# Mutating a nanobody against flavodoxin

The target is a bacterial flavodoxin: MKTLVAYFSATGTTKRIAEMVAKASKSELFEIKPETPYTPEDLNWQDDKSRSSVEMKDQPDFRPPMAETTPDISEYDRIYVGFPIWWYKAPTIVNTFFEGAEWKGKQVALFATSGSSGIDDAWESLKASAPGAVLVAAKRFSSTAFQDEVDTWVKTM

The starting nanobody, numbered sequentially along its chain: QVQLQESGGGLVQAGGSLRLSCAASGSISSKYPMGWYRQAPGKEREFVAAIVNPSYIHYADSVKGRFTISRDNAKNTVYLQMNSLKPEDTAVYYCAVINPIDPEKNYWGQGTQVTVSS

Co-folded model of the target and the binder:
């Protein structure tokens, strides 16, 4: 089984967990990088006009452009996709990532890095962007998770 | 500094109803997400429901169809109507101002006990 880890990280927490998932699964890493990085002002949830607020609340169909397009996934059997939970969903740049590839018959394993909820709604918000993909796992990790917890999760698959 | 005070908890028989209230003091914008979490003994605190406005409401799957969240901005108060209660709904219920991009940084109330007897 050949596997890839893709992740979006605004503040570095998801990156740390994604590196652990890649180590545990012996996967290559791909960073879902926005073409324009998010600034602290963009992440200000208290401002209704901030970029993240507009993207998640007002324009859920907008697809933030990526700096590098989604790689060819034809040789991978399973793709691990990681992100922080924003507004109970995946950030819409993750939809951009999914829409850049063909997912029929591909396994998807989600991992999220925040709160106690939102991972189920994240797939609901993503699945139309990945037609034919099969969700095989979804896991929430604390921002303080260690490698052994990640290893255990990867082994269950 | 925001202070959140929950009320309306208590003991109720299975199948019964309760209405929780959360009064906010201090400066809270009506645009901030507010909601409810709950914590049973020995378990992690779990999400129950959130509201920004009537067009932006979110429920955990375990309570969808049974619980209704609402908000009265004039009273700076959020409500949780809990119907068809089950023993597994027994928990301390916490009101929160929700950080929608980092829920680990929520602002919490003190909690109110809900006990559902069989």
């Amino acid at each position: 089984m050949k596997t890839l880890v893709a992740y979006f990280s605004a503040t570095g927490t998801t990156k740390r967990i994604a590196e652990m998932v890649a180590k545990a699964s012996k996967s290559e890493l791909f960073e879902i990088k926005p073409e324009t990085p998010y600034t602290p002002e963009d992440l200000n949830w208290q401002d209704d006009k901030s970029r993240s607020s507009v993207e998640m609340k007002d324009q859920p169909d907008f697809r933030p452009p990526m700096a590098e397009t989604t790689p060819d996934i034809s040789e991978y059997d399973r793709i691990y996709v990681g992100f922080p939970i924003w507004w109970y969903k995946a950030p819409t740049i993750v939809n951009t990532f999914f829409e850049g590839a063909e997912w029929k018959g591909k396994q998807v394993a989600l991992f999220a890095t925040s709160g106690s909820s939102g991972i189920d709604d994240a797939w609901e918000s993503l699945k139309a962007s990945a037609p034919g993909a099969v969700l095989v796992a979804a896991k929430r990790f604390s921002s303080t998770a260690f490698q052994d917890e990640v290893d255990t999760w990867v082994k269950t698959m | 500094q925001v202070q959140l005070q929950e009320s309306g908890g208590g003991l109720v028989q299975a199948g019964g109803s309760l209405r929780l209230s959360c009064a906010a003091s201090g400066s809270i914008s009506s645009k901030y997400p507010m909601g409810w979490y709950r914590q049973a003994p020995g378990k992690e605190r779990e999400f129950v429901a959130a509201i920004v406005n009537p067009s932006y409401i979110h429920y955990a799957d375990s309570v969808k169809g049974r619980f209704t969240i609402s908000r009265d901005n004039a009273k700076n108060t959020v409500y949780l109507q809990m119907n068809s209660l089950k023993p597994e709904d027994t928990a301390v219920y916490y009101c929160a101002v929700i950080n929608p991009i980092d829920p680990e940084k929520n602002y919490w109330g003190q909690g109110t006990q809900v006990t559902v007897s069989s």

All structures and outcomes here are computed predictions, untested by experiment.

## Trial 1: Ile101Leu

Ile101Leu comes out far ahead of the starting design in the prediction and becomes the incumbent. In the binder's CDR3 loop, isoleucine lies against target Leu43, Trp45 and Trp86. Leucine keeps these partners and also reaches target Ser52. Moving the side-chain branch outward probably suits this hydrophobic patch, although binder Tyr56 loses contact with target Tyr88 and a hydrogen bond to the target's Trp87 backbone.

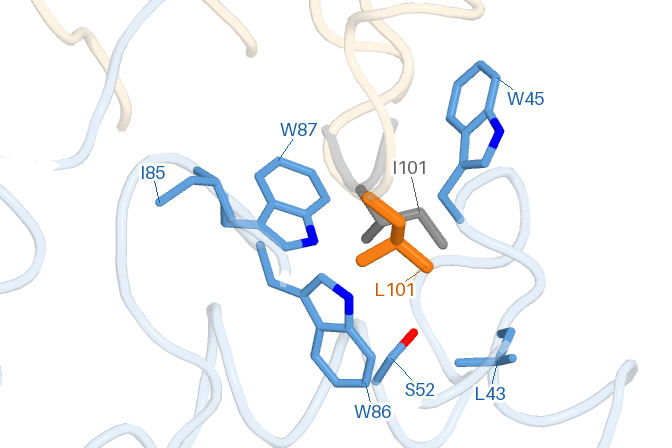
Ile101Leu, with the old side chain in gray, the new in orange, and target residues including Leu43, Trp45 and Trp86 in blue. Throughout, dashed lines are the polar contacts of just the one model drawn; a bond that most other predictions lack is treated as absent in the text.

## Trial 2: His58Asn+Pro100Val

His58Asn+Pro100Val is far inferior by the score and is discarded. In the incumbent, CDR2 residue His58 touches target Tyr88 and hydrogen-bonds to target Asp121, while binder Pro100 rests against target Trp45 and Trp87. The variant cannot be placed reliably on the target, and this trial cannot separate the two mutations.

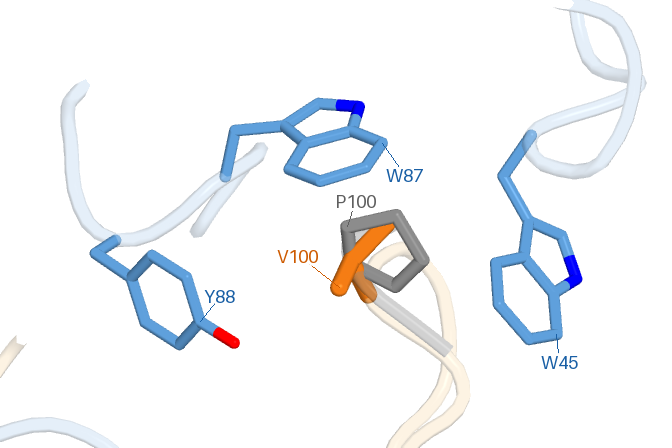
Pro100Val beside target Trp45, Trp87 and Tyr88.

## Trial 3: Ile98Leu+Glu104Tyr

With Ile98Leu+Glu104Tyr, the design comes out behind, and the incumbent stands. Either side chain at binder position 98 only grazes target Trp45 and Tyr88. Further along CDR3, Glu104 hydrogen-bonds to both the backbone and side chain of target Ser143. Tyrosine keeps the backbone bond but trades the other for one to target Ser142, and loses contact with target Ser114. This may be a poor exchange, though either mutation could be responsible.

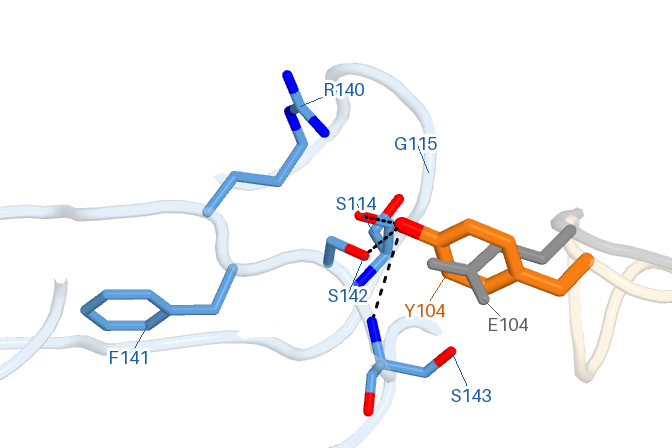
Glu104Tyr with target Ser114, Gly115, Ser142 and Ser143.

## Trial 4: Val97Thr+Glu104Asp

By the score, Val97Thr+Glu104Asp is inferior and is not kept. Binder Val97 brushes target Trp45, whereas threonine makes no consistent contact. The shorter acid at binder position 104 gains a salt bridge to target Arg140 but gives up target Gly115 and the bond to the target's Ser143 side chain. A new salt bridge evidently does not guarantee a net gain.

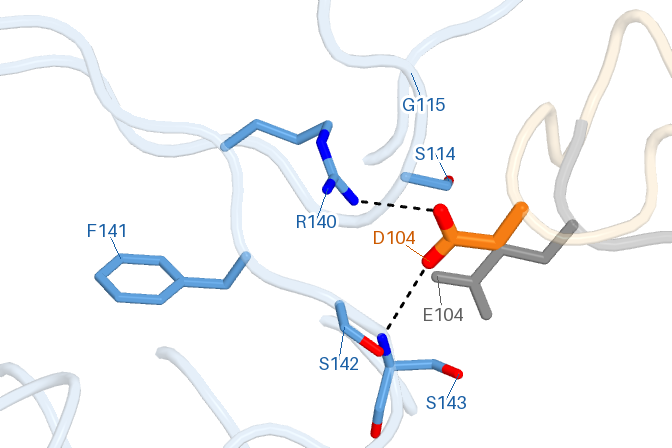
Glu104Asp with target Ser114, Arg140 and Ser143.

## Trial 5: Glu104Lys

Glu104Lys falls far behind the incumbent in the prediction. Lysine merely skims target Ser143, losing glutamate's hydrogen bonds there and its packing against target Ser114 and Gly115. The likely reason is that an ammonium group cannot accept hydrogen bonds; positive charge near target Arg140 may add to the cost.

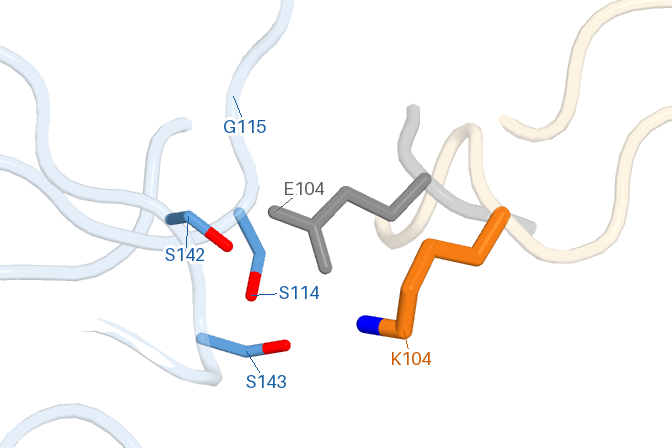
Glu104Lys near target Ser114, Gly115 and Ser143.

## Trial 6: Leu101Ile+Glu104Phe

Leu101Ile+Glu104Phe proves far inferior by the score. Binder Ile101 touches target Trp45 and Trp86 but misses target Leu43 and Ser52. Binder Phe104 lies against target Ser114, Gly115, Ser142 and Ser143 without hydrogen-bonding. Both mutations plausibly hurt, since one reverses an earlier gain and the other removes a polar anchor.

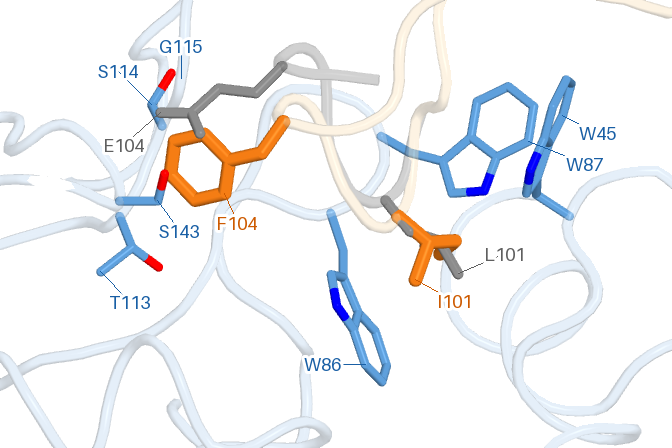
Leu101Ile+Glu104Phe with target Trp45, Trp86, Gly115 and Ser143.

## Trial 7: Pro100Val

Pro100Val alone comes out about level with the incumbent, which stays. Valine preserves the backbone hydrogen bond and packing with target Trp87. It loses target Trp45, which binder Val97 now contacts. Because valine is tolerated, the large loss in trial 2 points to His58Asn, alone or in combination.

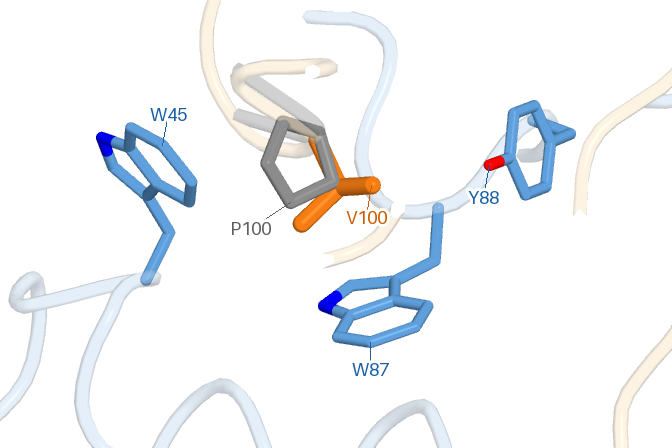
Pro100Val with target Trp45, Trp87 and Tyr88.

## Trial 8: Ile98Val+Leu101Phe

The prediction puts Ile98Val+Leu101Phe far behind. In the incumbent, Ile98 hardly engages the target, whereas Leu101 fits against target Leu43, Trp45, Ser52 and Trp86. A phenyl ring may be too bulky there, but with paired mutations and no dependable model of the complex, that remains conjecture.

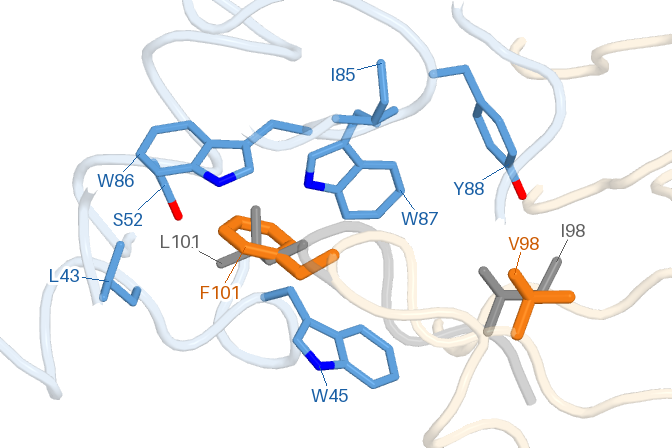
Ile98Val+Leu101Phe with target Leu43, Trp45, Trp86 and Tyr88.

## Trial 9: Tyr56Phe+Ile98Asp

Tyr56Phe+Ile98Asp is superior by the score, and both mutations join Leu101 in the new incumbent. In CDR2, Phe56 retains tyrosine's contacts with target Lys57 and Trp87 and adds target Tyr88. Binder Asp98 packs against and hydrogen-bonds to that same Tyr88, which isoleucine only grazed. Fuller engagement of this tyrosine probably explains the gain, which comes even though binder Leu101 loses target Ser52.

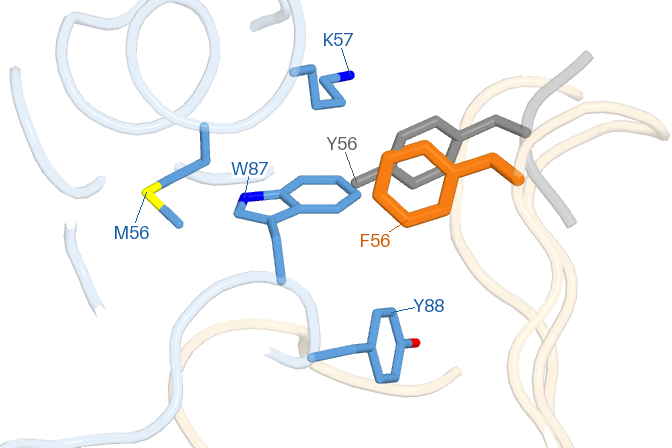
Tyr56Phe beside target Met56, Lys57, Trp87 and Tyr88.

## Trial 10: Pro100Trp

Pro100Trp comes out far behind the new incumbent. Binder Pro100 sits against target Trp45 and Trp87, with a backbone hydrogen bond to the latter. The variant has no trustworthy placement; an indole probably needs more room than these tryptophans allow.

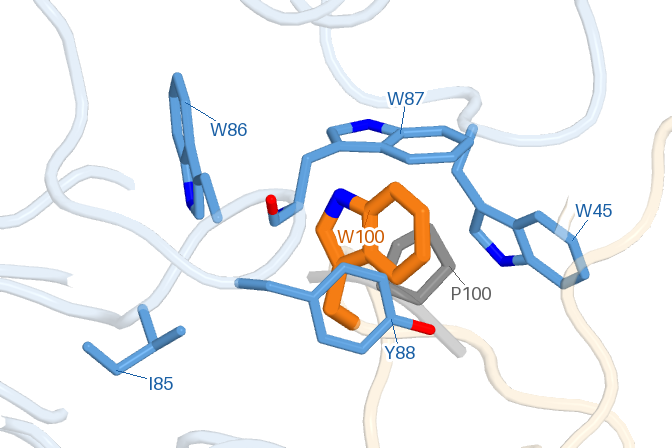
Pro100Trp overlaid on the earlier design's pose, with target Trp45, Trp87 and Tyr88.

## Trial 11: Pro33Leu

By the score, Pro33Leu is far inferior. Binder Pro33, in CDR1, also meets target Trp45 and Trp87. Leucine yields no reliable complex, so its contacts are unknown, but proline's compact shape or its restraint on the loop may be needed.

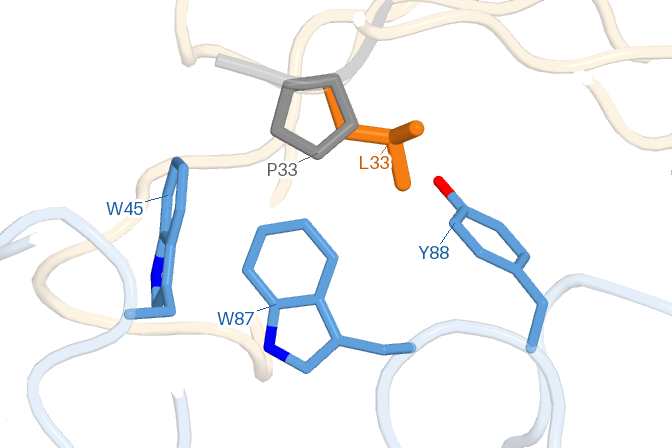
Pro33Leu overlaid on the earlier design's pose, with target Trp45, Trp87 and Tyr88.

## Trial 12: Leu101Ala

Leu101Ala lands far behind in the prediction. Leucine's packing against target Leu43, Trp45 and Trp86 gives way to glancing contact with target Trp45 and Ile85. A methyl group appears too small to cover this hydrophobic patch.

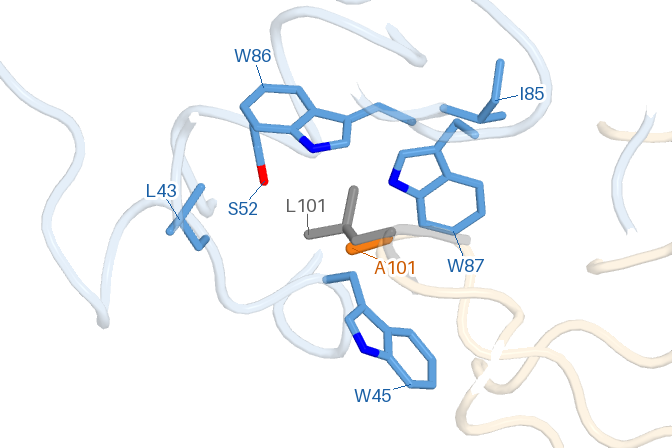
Leu101Ala with target Leu43, Trp45, Ile85 and Trp86.

## Trial 13: Phe56Lys

Phe56Lys roughly ties with the incumbent by the score and is not adopted. Lysine holds none of the ring's contacts with target Lys57, Trp87 and Tyr88, and binder Lys31 loses its salt bridge to target Asp48. Binder Val52 gains contact with target Tyr88, but the contacts do not fully explain the tie. This tolerance suggests, without proving, that Asp98 mattered more in trial 9.

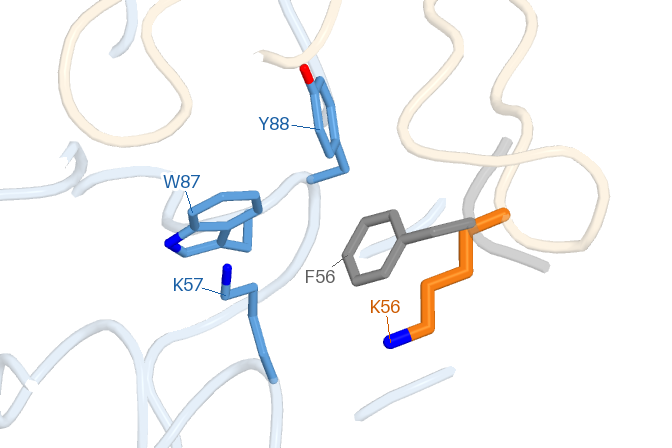
Phe56Lys near target Lys57, Trp87 and Tyr88.

## Trial 14: Pro100Ala

Pro100Ala comes out behind the incumbent. Alanine keeps proline's packing against target Trp45 and Trp87 and its backbone hydrogen bond, while binder Pro33 and Leu101 gain target Tyr88 and Ser52, respectively. The contacts do not account for the loss; alanine may fill the site less well or leave the loop more flexible.

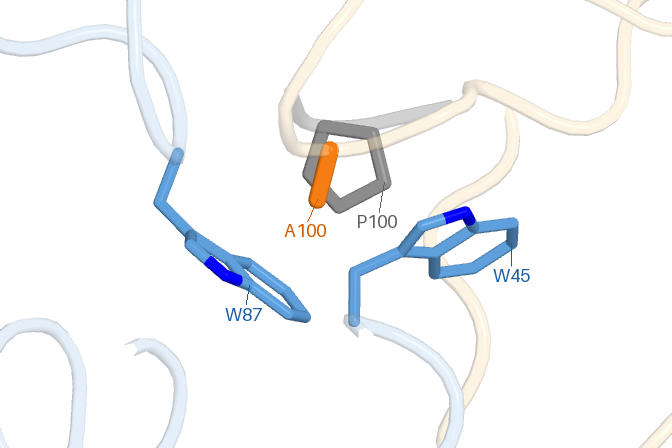
Pro100Ala beside target Trp45 and Trp87.

## Trial 15: Pro100Val+Pro103Ser

Pro100Val+Pro103Ser comes out ahead in the prediction and becomes the incumbent. Binder Val100 keeps proline's contacts and adds target Tyr88. Where binder Pro103 only brushed the target, serine hydrogen-bonds to the backbones of target Gly115, Ser116 and Ser117, and to the Ser117 side chain. Binder Phe47 gains a backbone bond with target Ser116, although binder Glu104 loses its bond to the target's Ser143 backbone.

Unlike proline, serine offers hydrogen-bond donors, which should suit this polar loop. It is the likelier source of the gain, but valine's neutral result came on an earlier incumbent, so the credit stays with the pair.

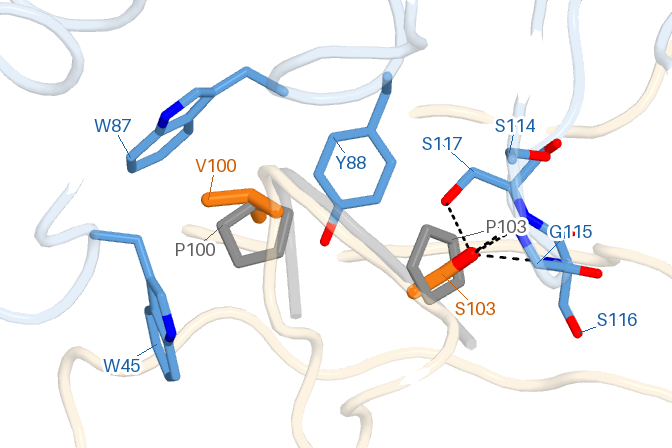
Pro100Val+Pro103Ser with target Trp45, Trp87, Tyr88 and Ser114 through Ser117.

## The resulting design

The best design overall carries Tyr56Phe+Ile98Asp+Pro100Val+Ile101Leu+Pro103Ser and is far superior to the start by the score.

Its sequence is: QVQLQESGGGLVQAGGSLRLSCAASGSISSKYPMGWYRQAPGKEREFVAAIVNPSFIHYADSVKGRFTISRDNAKNTVYLQMNSLKPEDTAVYYCAVDNVLDSEKNYWGQGTQVTVSS

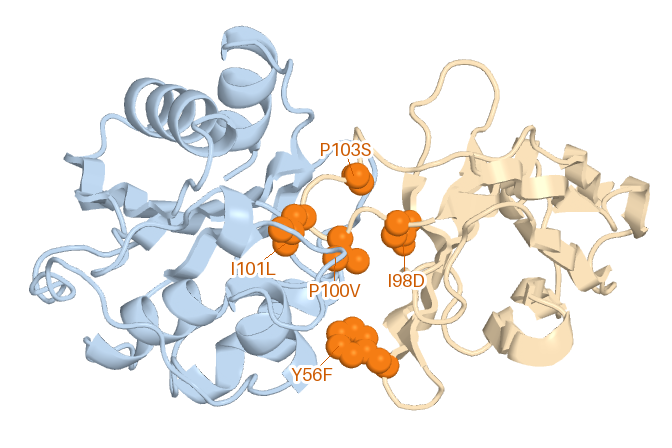
The final complex, with the target pale blue, the binder pale orange, and side chains that differ from the start as orange spheres.

## What this target wants from a binder

The predictions favor medium-sized nonpolar side chains against the target's Trp45, Trp86 and Trp87: leucine at binder position 101, proline or valine at 100, and proline at 33. Around target Tyr88, they favor binder Asp98, introduced together with Phe56, and retaining His58, although position 56 also tolerates lysine. Along the target's serine-rich loops, they favor hydrogen-bonding partners: binder Glu104, and Ser103 as introduced with Val100.

The binder changes they most clearly disfavor are alanine or isoleucine at 101, tryptophan or alanine at 100, leucine at 33, and lysine at 104.